Antibody Fv recognition of the bacterial UPF0310 protein Sterm_3079

The most distinctive residue of this site is a tryptophan near the C-terminal end of the target, UPF0310 protein Sterm_3079. It lies beside two phenylalanines, which makes a greasy, aromatic patch, and its immediate neighbour in sequence is a lysine, so oil and positive charge sit side by side. An antibody Fv is docked here, with a heavy chain (HC) and a light chain (LC). All structures and binding outcomes below are computed predictions; none has been measured in a laboratory.

Target sequence: MKNKKFWIGVVSKNNAMKGAKGGFIQLCHGKKAPLAKIKKGDFLVYYSSKEDIDDKKPYQYFTAVAEITGDFEYQYDMGYGFVPFRKDARFYKCDEADIRPLIPELSFIEDKKHWGYYFRYNYLEISRDDFIIIWKAMNVQYK
Starting Fv, heavy then light chain: VH: QVQLVQSGAEVRKPGASVKVSCKASGDTFSDYAYSWVRQAPGQGLEWMGSILLLLDHIAYAQKFQGRVTITADESTSTAYMELSSLRSEDTAIYYCAREARSSFAFESWGKGTLVTVSS VL: DIQMTQSPSTLSASIGDRVTITCRASEGKNSNLAWYQQKPGKAPKLLIYKASNLQSGAPSRFSGSGSGTDFTLTISSLQPDDFATYYCQQDLNIPLTFGGGTKLEIK

Backbone model:
Amino acid sequence: MKNKKFWIGVVSKNNAMKGAKGGFIQLCHGKKAPLAKIKKGDFLVYYSSKEDIDDKKPYQYFTAVAEITGDFEYQYDMGYGFVPFRKDARFYKCDEADIRPLIPELSFIEDKKHWGYYFRYNYLEISRDDFIIIWKAMNVQYK
Amino acid sequence: QVQLVQSGAEVRKPGASVKVSCKASGDTFSDYAYSWVRQAPGQGLEWMGSILLLLDHIAYAQKFQGRVTITADESTSTAYMELSSLRSEDTAIYYCAREARSSFAFESWGKGTLVTVSS
Amino acid sequence: DIQMTQSPSTLSASIGDRVTITCRASEGKNSNLAWYQQKPGKAPKLLIYKASNLQSGAPSRFSGSGSGTDFTLTISSLQPDDFATYYCQQDLNIPLTFGGGTKLEIK
């Protein structure tokens, strides 16, 4: 019986690195609902279309990969009136991977010309096969 | 370097099953993918399927879907391939191989297990 | 599924020759291809991964090139130890597929 799901989350590289350093995932500007769907034992890869949220220049790399370790989402007060929801996660050592060479091989991308459309909701579930393509491209290390 | 040690040669009659083992040593087991590749006499290489325990991922080549079962035991660092409903054309050397971390290339290979199917 | 067409099927060459073997993928726009050497009675050995990276322990006379759908394996100066069958393999995604092999015979 399949019990793990595989996810892409869309965040800036800088925010992906904050999550990796802090051992948490945060999605959709800190919303609860996406995290409620992502369970302990699931895996998530971050895709970063920009290095920083305010950059105009594209980055277009997969930047971090994590296993979800937390059972529940929790709020974290960042001190500026921003209180995002988070879920604990273990981040793996990896390389970044350019998405563009992978576009022809990822099955969830049917329209290769307008591939950015598939990231419009800032997270999505993907197949295990697609996740493994990304995992290999990122040279993920366990331990 | 990982060492992949495969079980010994097997002889079977048509219609039987065979299970080949592949014990990995020297490295962690569950976060590497292990594949099975066969080679019939005088023929090329044919991928059968793979397993990556960490991600609960098992994949089979369509040709073998329904006849092949690939499993692994983390506690013994051993991968297994079982092929059922054997036919004479299944006579081949069966290799296990460990995939690289950054590609689907096979960086380490077992020495192979000869399976002979004859009446 | 990606089909791998390998040529030639047999190649005869003299010691010291520069040898090239080609492999064509039916589709794809990347550099994820592996090359293997197999000697009689032995398991294949990885020579090249990701089209152009030499595997640790492989002789430096071996090199790979190509991208997209067309790939080559080159032996810069053929040695007696290079008598073998060579296989390409697309290593981008599942199902993994191999070329039909090139048997290299040394004159």

Residues are numbered sequentially along each chain, not by an antibody scheme. The tryptophan is Trp135, its phenylalanine neighbours are Phe6 and Phe43, and the lysine is Lys136. In the starting model, HC Leu54 and HC Leu55 of CDR-H2 cover the aromatic patch, while HC Glu99 of CDR-H3 forms a salt bridge with Lys136. HC Phe104 lies against Ile132 and Lys136, and the light chain meets Glu105 and Ile133 at the edge. Each mutant below is compared with the working design, the best predicted binder so far.

L92Y and I94R in LC CDR-L3, against the working design on predicted binding: a large advantage to the mutant. LC Leu92 rests on target Glu105, and so does its tyrosine replacement. LC Ile94 has no steady target contact; LC Arg94 only grazes Ile132. LC Asn30 also gains a hydrogen bond to Glu105. Tyrosine's polar hydroxyl may suit the acidic neighbour better than leucine does, but the two substitutions are not separated. Both are carried forward.

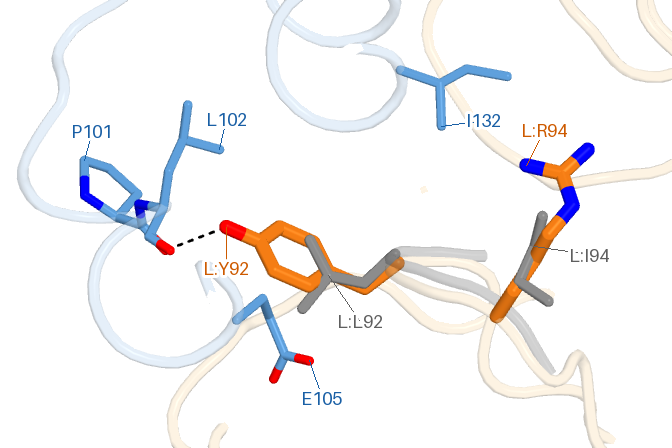
L92Y and I94R in LC, with the old side chains in gray, the new ones in orange and target residues Pro101, Leu102, Glu105 and Ile132 in blue. Only one of the repeated predictions is pictured each time, with dashes for its possible hydrogen bonds; some don't hold up in repeat predictions, and the text doesn't count them.

The mutant with D56N in HC CDR-H2 and Y92H in LC CDR-L3 is predicted to underperform the working design by a wide margin. Before the change, HC Asp56 touches Met1 and Lys4 of the target, and its backbone hydrogen-bonds to Arg128; LC Tyr92 covers Glu105. The mutant's model is too uncertain to show what replaces these contacts. Losing a negative charge near Lys4 could hurt, but the pair leaves the blame open. The working design stands.

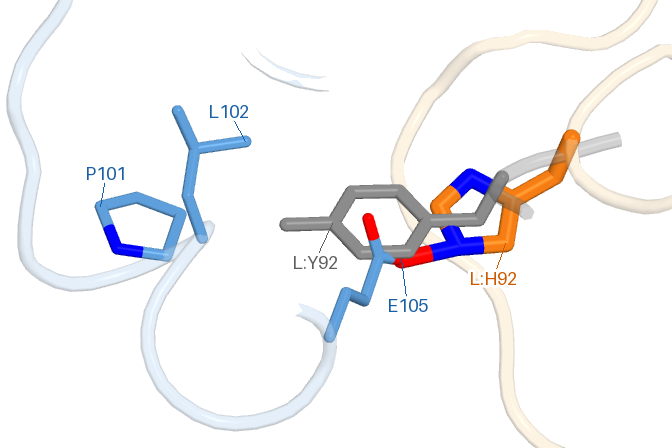
Y92H in LC, shown with target residues Pro101, Leu102 and Glu105.

Two changes are made to the heavy chain: T28S in CDR-H1 and L55K in CDR-H2. The predicted outcome for binding is a large decline. HC Thr28 makes only a light touch on Tyr142, whereas HC Leu55 is buried against Phe6, Phe43, Phe131, Ile132 and Trp135. The mutant has no reliable modelled pose. A charged lysine is probably a poor fit for so greasy a pocket, though T28S is not tested apart from it. Neither substitution is kept.

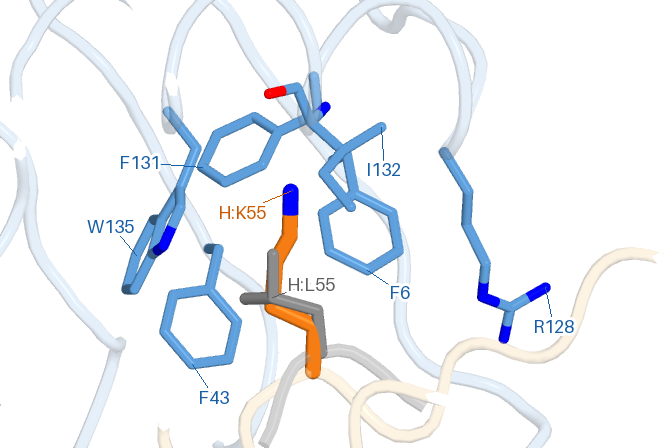
L55K in HC, laid onto the earlier pose, with target residues Phe6, Phe43, Arg128, Phe131, Ile132 and Trp135.

R101L in HC CDR-H3, against the working design on predicted binding: a large advantage to the working design. HC Arg101 reaches the target's C-terminal tail, where its side chain hydrogen-bonds to Gln141 and to the backbone of Val140. Leucine cannot form such bonds, which may be why this polar stretch tolerates it poorly; the mutant's own pose is not dependable. HC Arg101 stays.

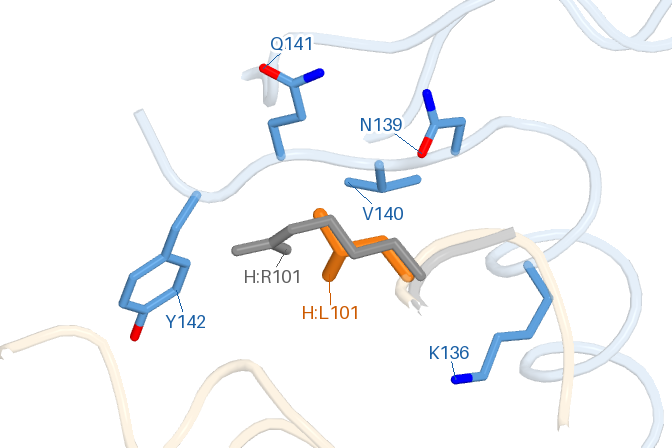
R101L in HC, beside target residues Lys136, Asn139, Val140, Gln141 and Tyr142.

The mutant with D31S in HC CDR-H1 and A100L in HC CDR-H3 is predicted to outbind the working design. HC Asp31 lies against Tyr142 and hydrogen-bonds to its backbone; HC Ser31 keeps the packing but not the bond. At position 100 the contact is a backbone hydrogen bond to Lys136, present with either side chain. HC Thr28 now packs against Tyr142, while LC Asn30 loses its bond to Glu105. These mixed changes do not explain the gain, and neither substitution can claim it alone. Both are carried forward.

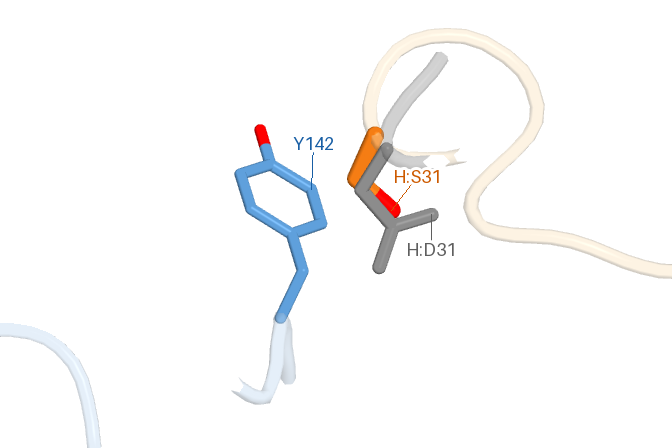
D31S in HC, facing target residue Tyr142.

A change is made to HC CDR-H1: S30I. The predicted outcome for binding is an improvement. HC Ser30 has no steady contact with the target, whereas HC Ile30 lies against Tyr142. HC Phe104 also gains contact with Ile133, and HC Arg101 loses its packing on Gln141. The likely reason is that a larger, greasy side chain gives the aromatic ring of Tyr142 something to rest on. HC Ile30 joins the working design.

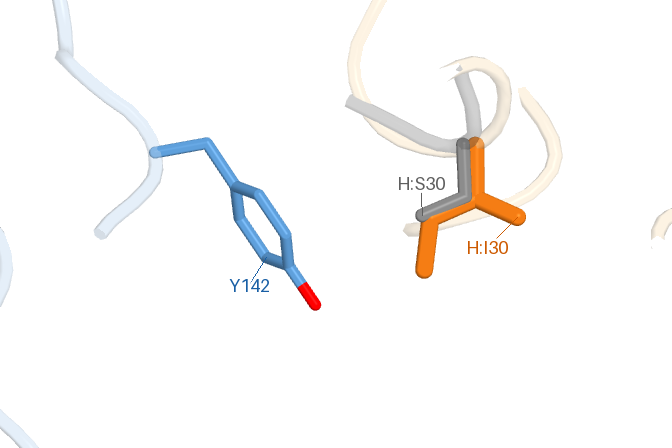
S30I in HC, facing target residue Tyr142.

F104I in HC CDR-H3, against the working design on predicted binding: a large advantage to the working design. HC Phe104 spans Ile132, Ile133 and Lys136, but HC Ile104 holds no steady contact with the target. HC Leu52 also loses Ile132, and HC His57 its hydrogen bond to Asp129. Isoleucine is smaller and lacks the flat ring, so it probably leaves this surface unfilled. HC Phe104 is retained.

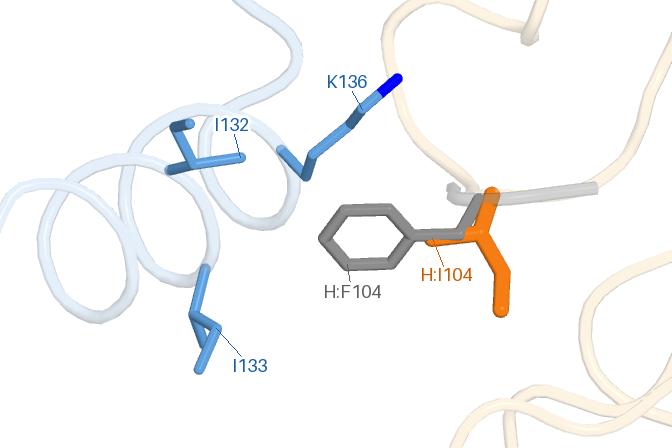
F104I in HC, with target residues Ile132, Ile133 and Lys136.

The mutant with L52I in HC CDR-H2 is predicted to underperform the working design. Leucine and isoleucine both touch Ile132 here, and they are equal in size and greasiness. The differences lie nearby: HC His57 loses its hydrogen bond to Asp129 and HC Phe104 its contact with Ile133, while HC Arg101 regains packing on Gln141. Isoleucine's different branching may disturb the neighbours. HC Leu52 is kept.

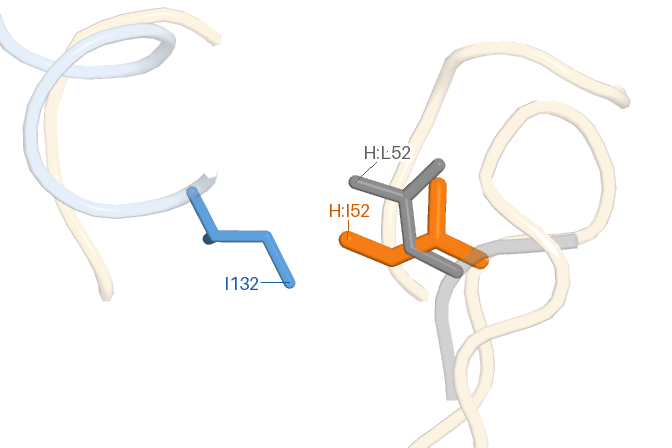
L52I in HC, with target residue Ile132.

A change is made to HC CDR-H3: R101T. The predicted outcome for binding is no clear change. In the current working design HC Arg101 makes only light contact with the tail, from Lys136 to Tyr142. HC Thr101 hydrogen-bonds to Asn139 and Gln141, and LC Asn93 gains contacts with Glu105 and Ile133, but HC Phe104 loses Ile133. Threonine, though shorter, is still polar, which may be enough in this stretch. With no advantage shown, arginine remains.

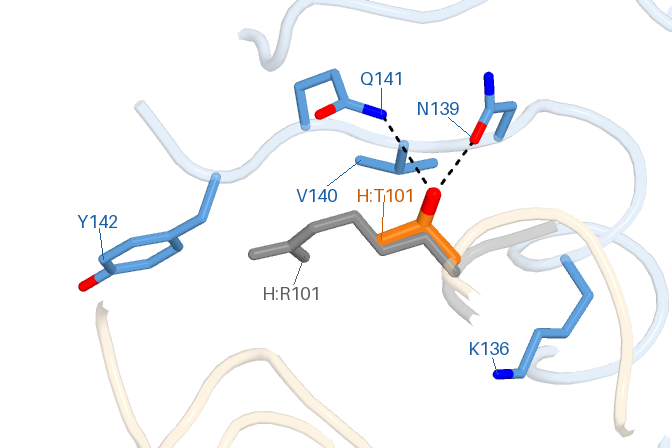
R101T in HC, beside target residues Lys136, Asn139, Val140, Gln141 and Tyr142.

E99W in HC CDR-H3, against the working design on predicted binding: a large advantage to the working design. HC Glu99 holds Lys136 in a salt bridge; HC Trp99 has no charge to offer it and makes just a slight contact with Tyr142. The whole pose shifts, and HC Thr28 and HC Ile30 both come away from Tyr142. Loss of the charge pairing is the simplest explanation. HC Glu99 stays.

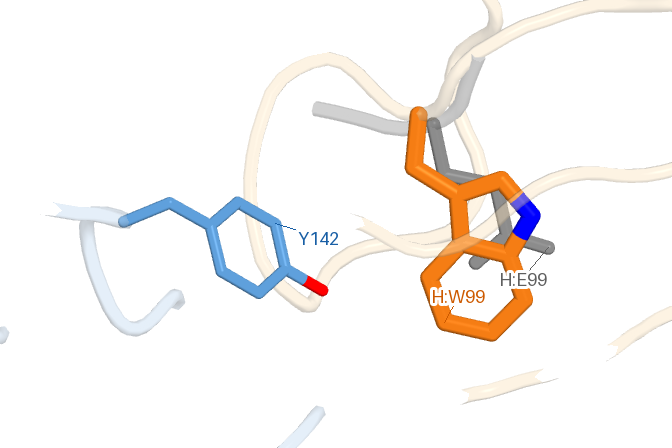
E99W in HC, with the old binder laid onto the new pose, near target residue Tyr142.

The mutant with L55V in HC CDR-H2 and Y92V in LC CDR-L3 is predicted to underperform the working design by a wide margin. HC Val55 still meets Phe6, Phe43 and Ile132 but loses Phe131 and Trp135, as might be expected of a shorter side chain. LC Val92 still touches Glu105, though without tyrosine's ring or hydroxyl. How much each substitution costs is unknown, and neither is adopted.

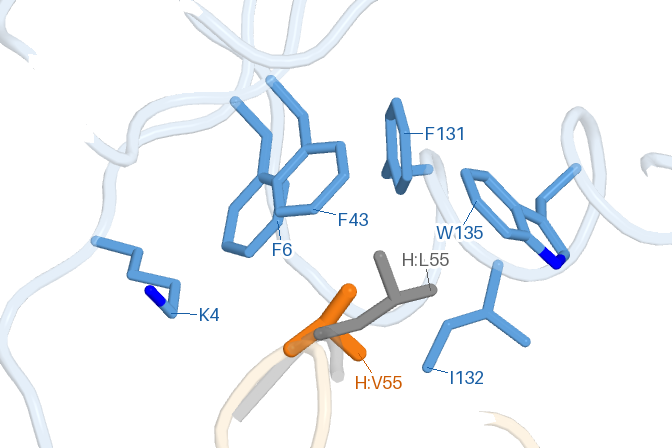
L55V in HC, with target residues Lys4, Phe6, Phe43, Phe131, Ile132 and Trp135.

Two changes are made to HC CDR-H3: E99W and R101V. The predicted outcome for binding is a large decline. They replace the salt bridge to Lys136 and the light, polar contacts with the tail, and the model no longer settles on a trustworthy pose. E99W alone is already predicted to be very costly, so the added effect of R101V cannot be read. The working design is unchanged.

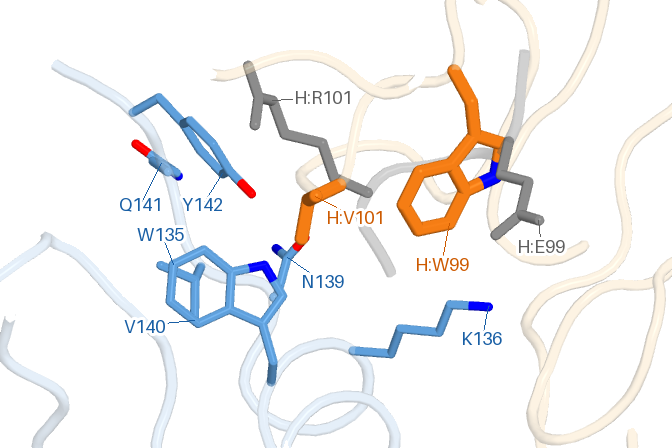
E99W and R101V in HC, with target residues Trp135, Lys136, Asn139, Val140, Gln141 and Tyr142.

Y92H in LC CDR-L3, against the working design on predicted binding: a tie. LC His92 still packs on Glu105, as tyrosine does, and adds a hydrogen bond to it. Both are polar aromatic side chains, which probably explains why they are interchangeable here. The result also casts more suspicion on D56N in the earlier pair, although the working design has changed since then. Tyrosine is kept.

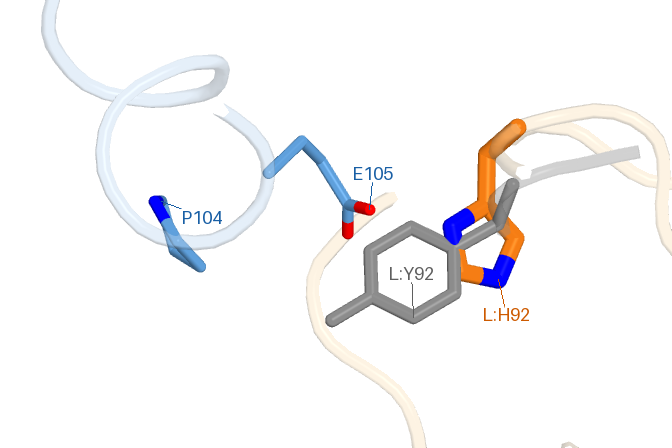
Y92H in LC, with target residues Pro104 and Glu105.

The mutant with L100A and R101K in HC CDR-H3 is predicted to underperform the working design. The backbone hydrogen bond from position 100 to Lys136 survives, and HC Lys101 gains a hydrogen bond to Gln141, so the contacts do not account for the decline. Nor can it be assigned to one substitution. HC Leu100 and HC Arg101 remain.

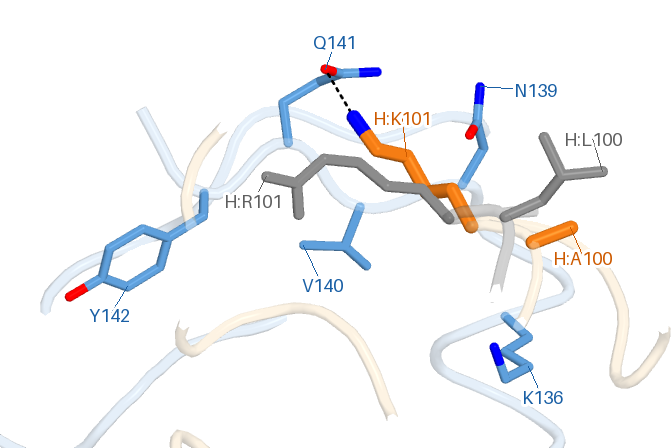
L100A and R101K in HC, with target residues Lys136, Asn139, Val140, Gln141 and Tyr142.

A change is made to HC CDR-H2: L55F. The predicted outcome for binding is no clear change. HC Phe55 reaches the same five residues as leucine, Phe6, Phe43, Phe131, Ile132 and Trp135, and its backbone adds a hydrogen bond to Arg128. Meanwhile HC Asp56 loses its packing on Lys4. A large aromatic side chain seems as much at home in this greasy pocket as leucine, which is kept.

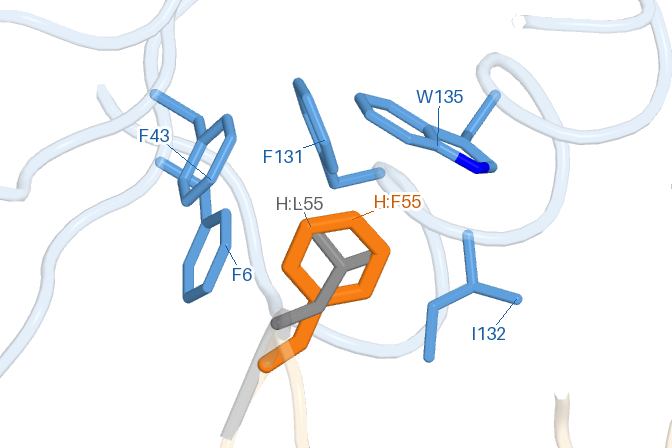
L55F in HC, with target residues Phe6, Phe43, Phe131, Ile132 and Trp135.

T28L in HC CDR-H1 and S102Y in HC CDR-H3, against the working design on predicted binding: a large advantage to the working design. HC Leu28 keeps Tyr142 and adds Lys143, while HC Tyr102 still touches Asn139 as serine does. Nothing in these contacts explains so large a loss, and the two substitutions are not separated. Both are dropped.

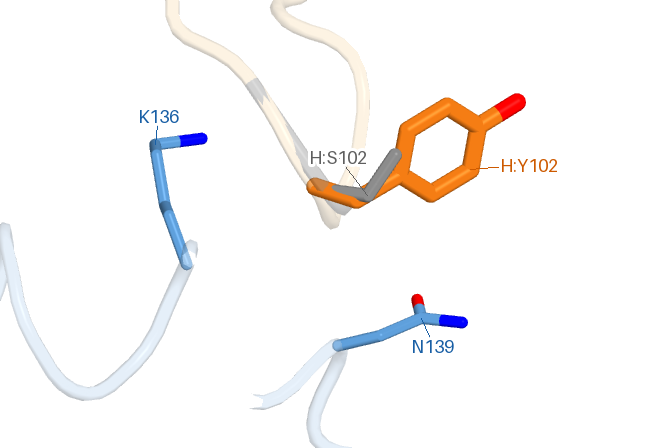
S102Y in HC, with target residues Lys136 and Asn139.

The mutant with S102V in HC CDR-H3 and R94L in LC CDR-L3 is predicted to underperform the working design by a wide margin. HC Val102 still rests on Asn139, and LC Leu94 gives up only arginine's faint contact with Ile132. Again the contacts are too little changed to explain the drop, and its source stays open. HC Ser102 and LC Arg94 remain.

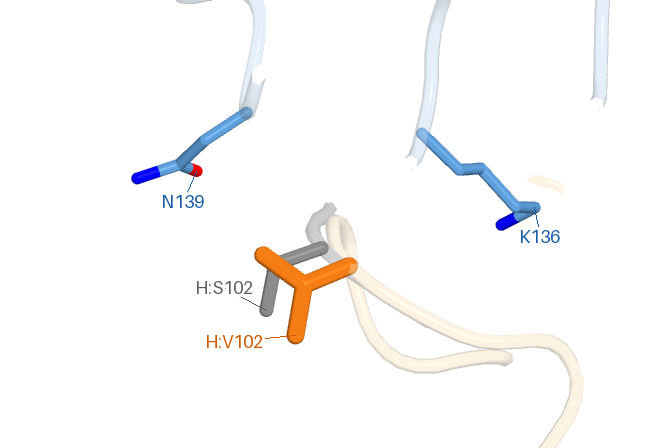
S102V in HC, with target residues Lys136 and Asn139.

The best predicted binder is therefore the working design carrying L92Y and I94R in LC and S30I, D31S and A100L in HC. It is predicted to bind far better than the starting Fv.

Final Fv, heavy then light chain: VH: QVQLVQSGAEVRKPGASVKVSCKASGDTFISYAYSWVRQAPGQGLEWMGSILLLLDHIAYAQKFQGRVTITADESTSTAYMELSSLRSEDTAIYYCARELRSSFAFESWGKGTLVTVSS VL: DIQMTQSPSTLSASIGDRVTITCRASEGKNSNLAWYQQKPGKAPKLLIYKASNLQSGAPSRFSGSGSGTDFTLTISSLQPDDFATYYCQQDYNRPLTFGGGTKLEIK

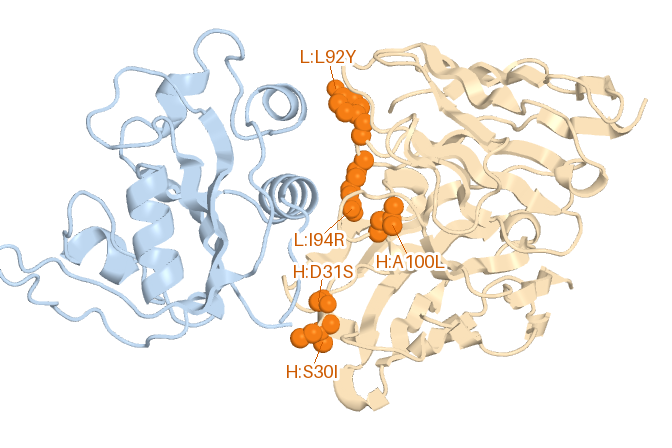
The whole final complex, with the target in pale blue, the binder in pale orange and the side chains that differ from the start as orange spheres.

What this target wants, as far as the predictions show, is a greasy centre with well-placed polar contacts around it. For the pocket of Phe6, Phe43, Phe131, Ile132 and Trp135, they favor a large greasy side chain at HC 55: leucine or phenylalanine serves, while lysine and valine appear only in losing pairs. HC 52 favors leucine over isoleucine, and HC 104 favors phenylalanine's broad ring against Ile132, Ile133 and Lys136. HC 99 should keep a negative charge for Lys136; tryptophan there is predicted to be very costly.

Around the rim, a greasy residue at HC 30 is favored against Tyr142. At HC 101, facing the tail, arginine and threonine score alike, while leucine does badly, so a polar side chain is the safer choice. LC 92 favors a polar aromatic, tyrosine or histidine, beside Glu105. Other positions are less certain: HC Asp56, HC Ser102 and LC Arg94 are best left alone, since replacing them features only in losing pairs, and the benefits of HC Ser31 and HC Leu100 have not been separated.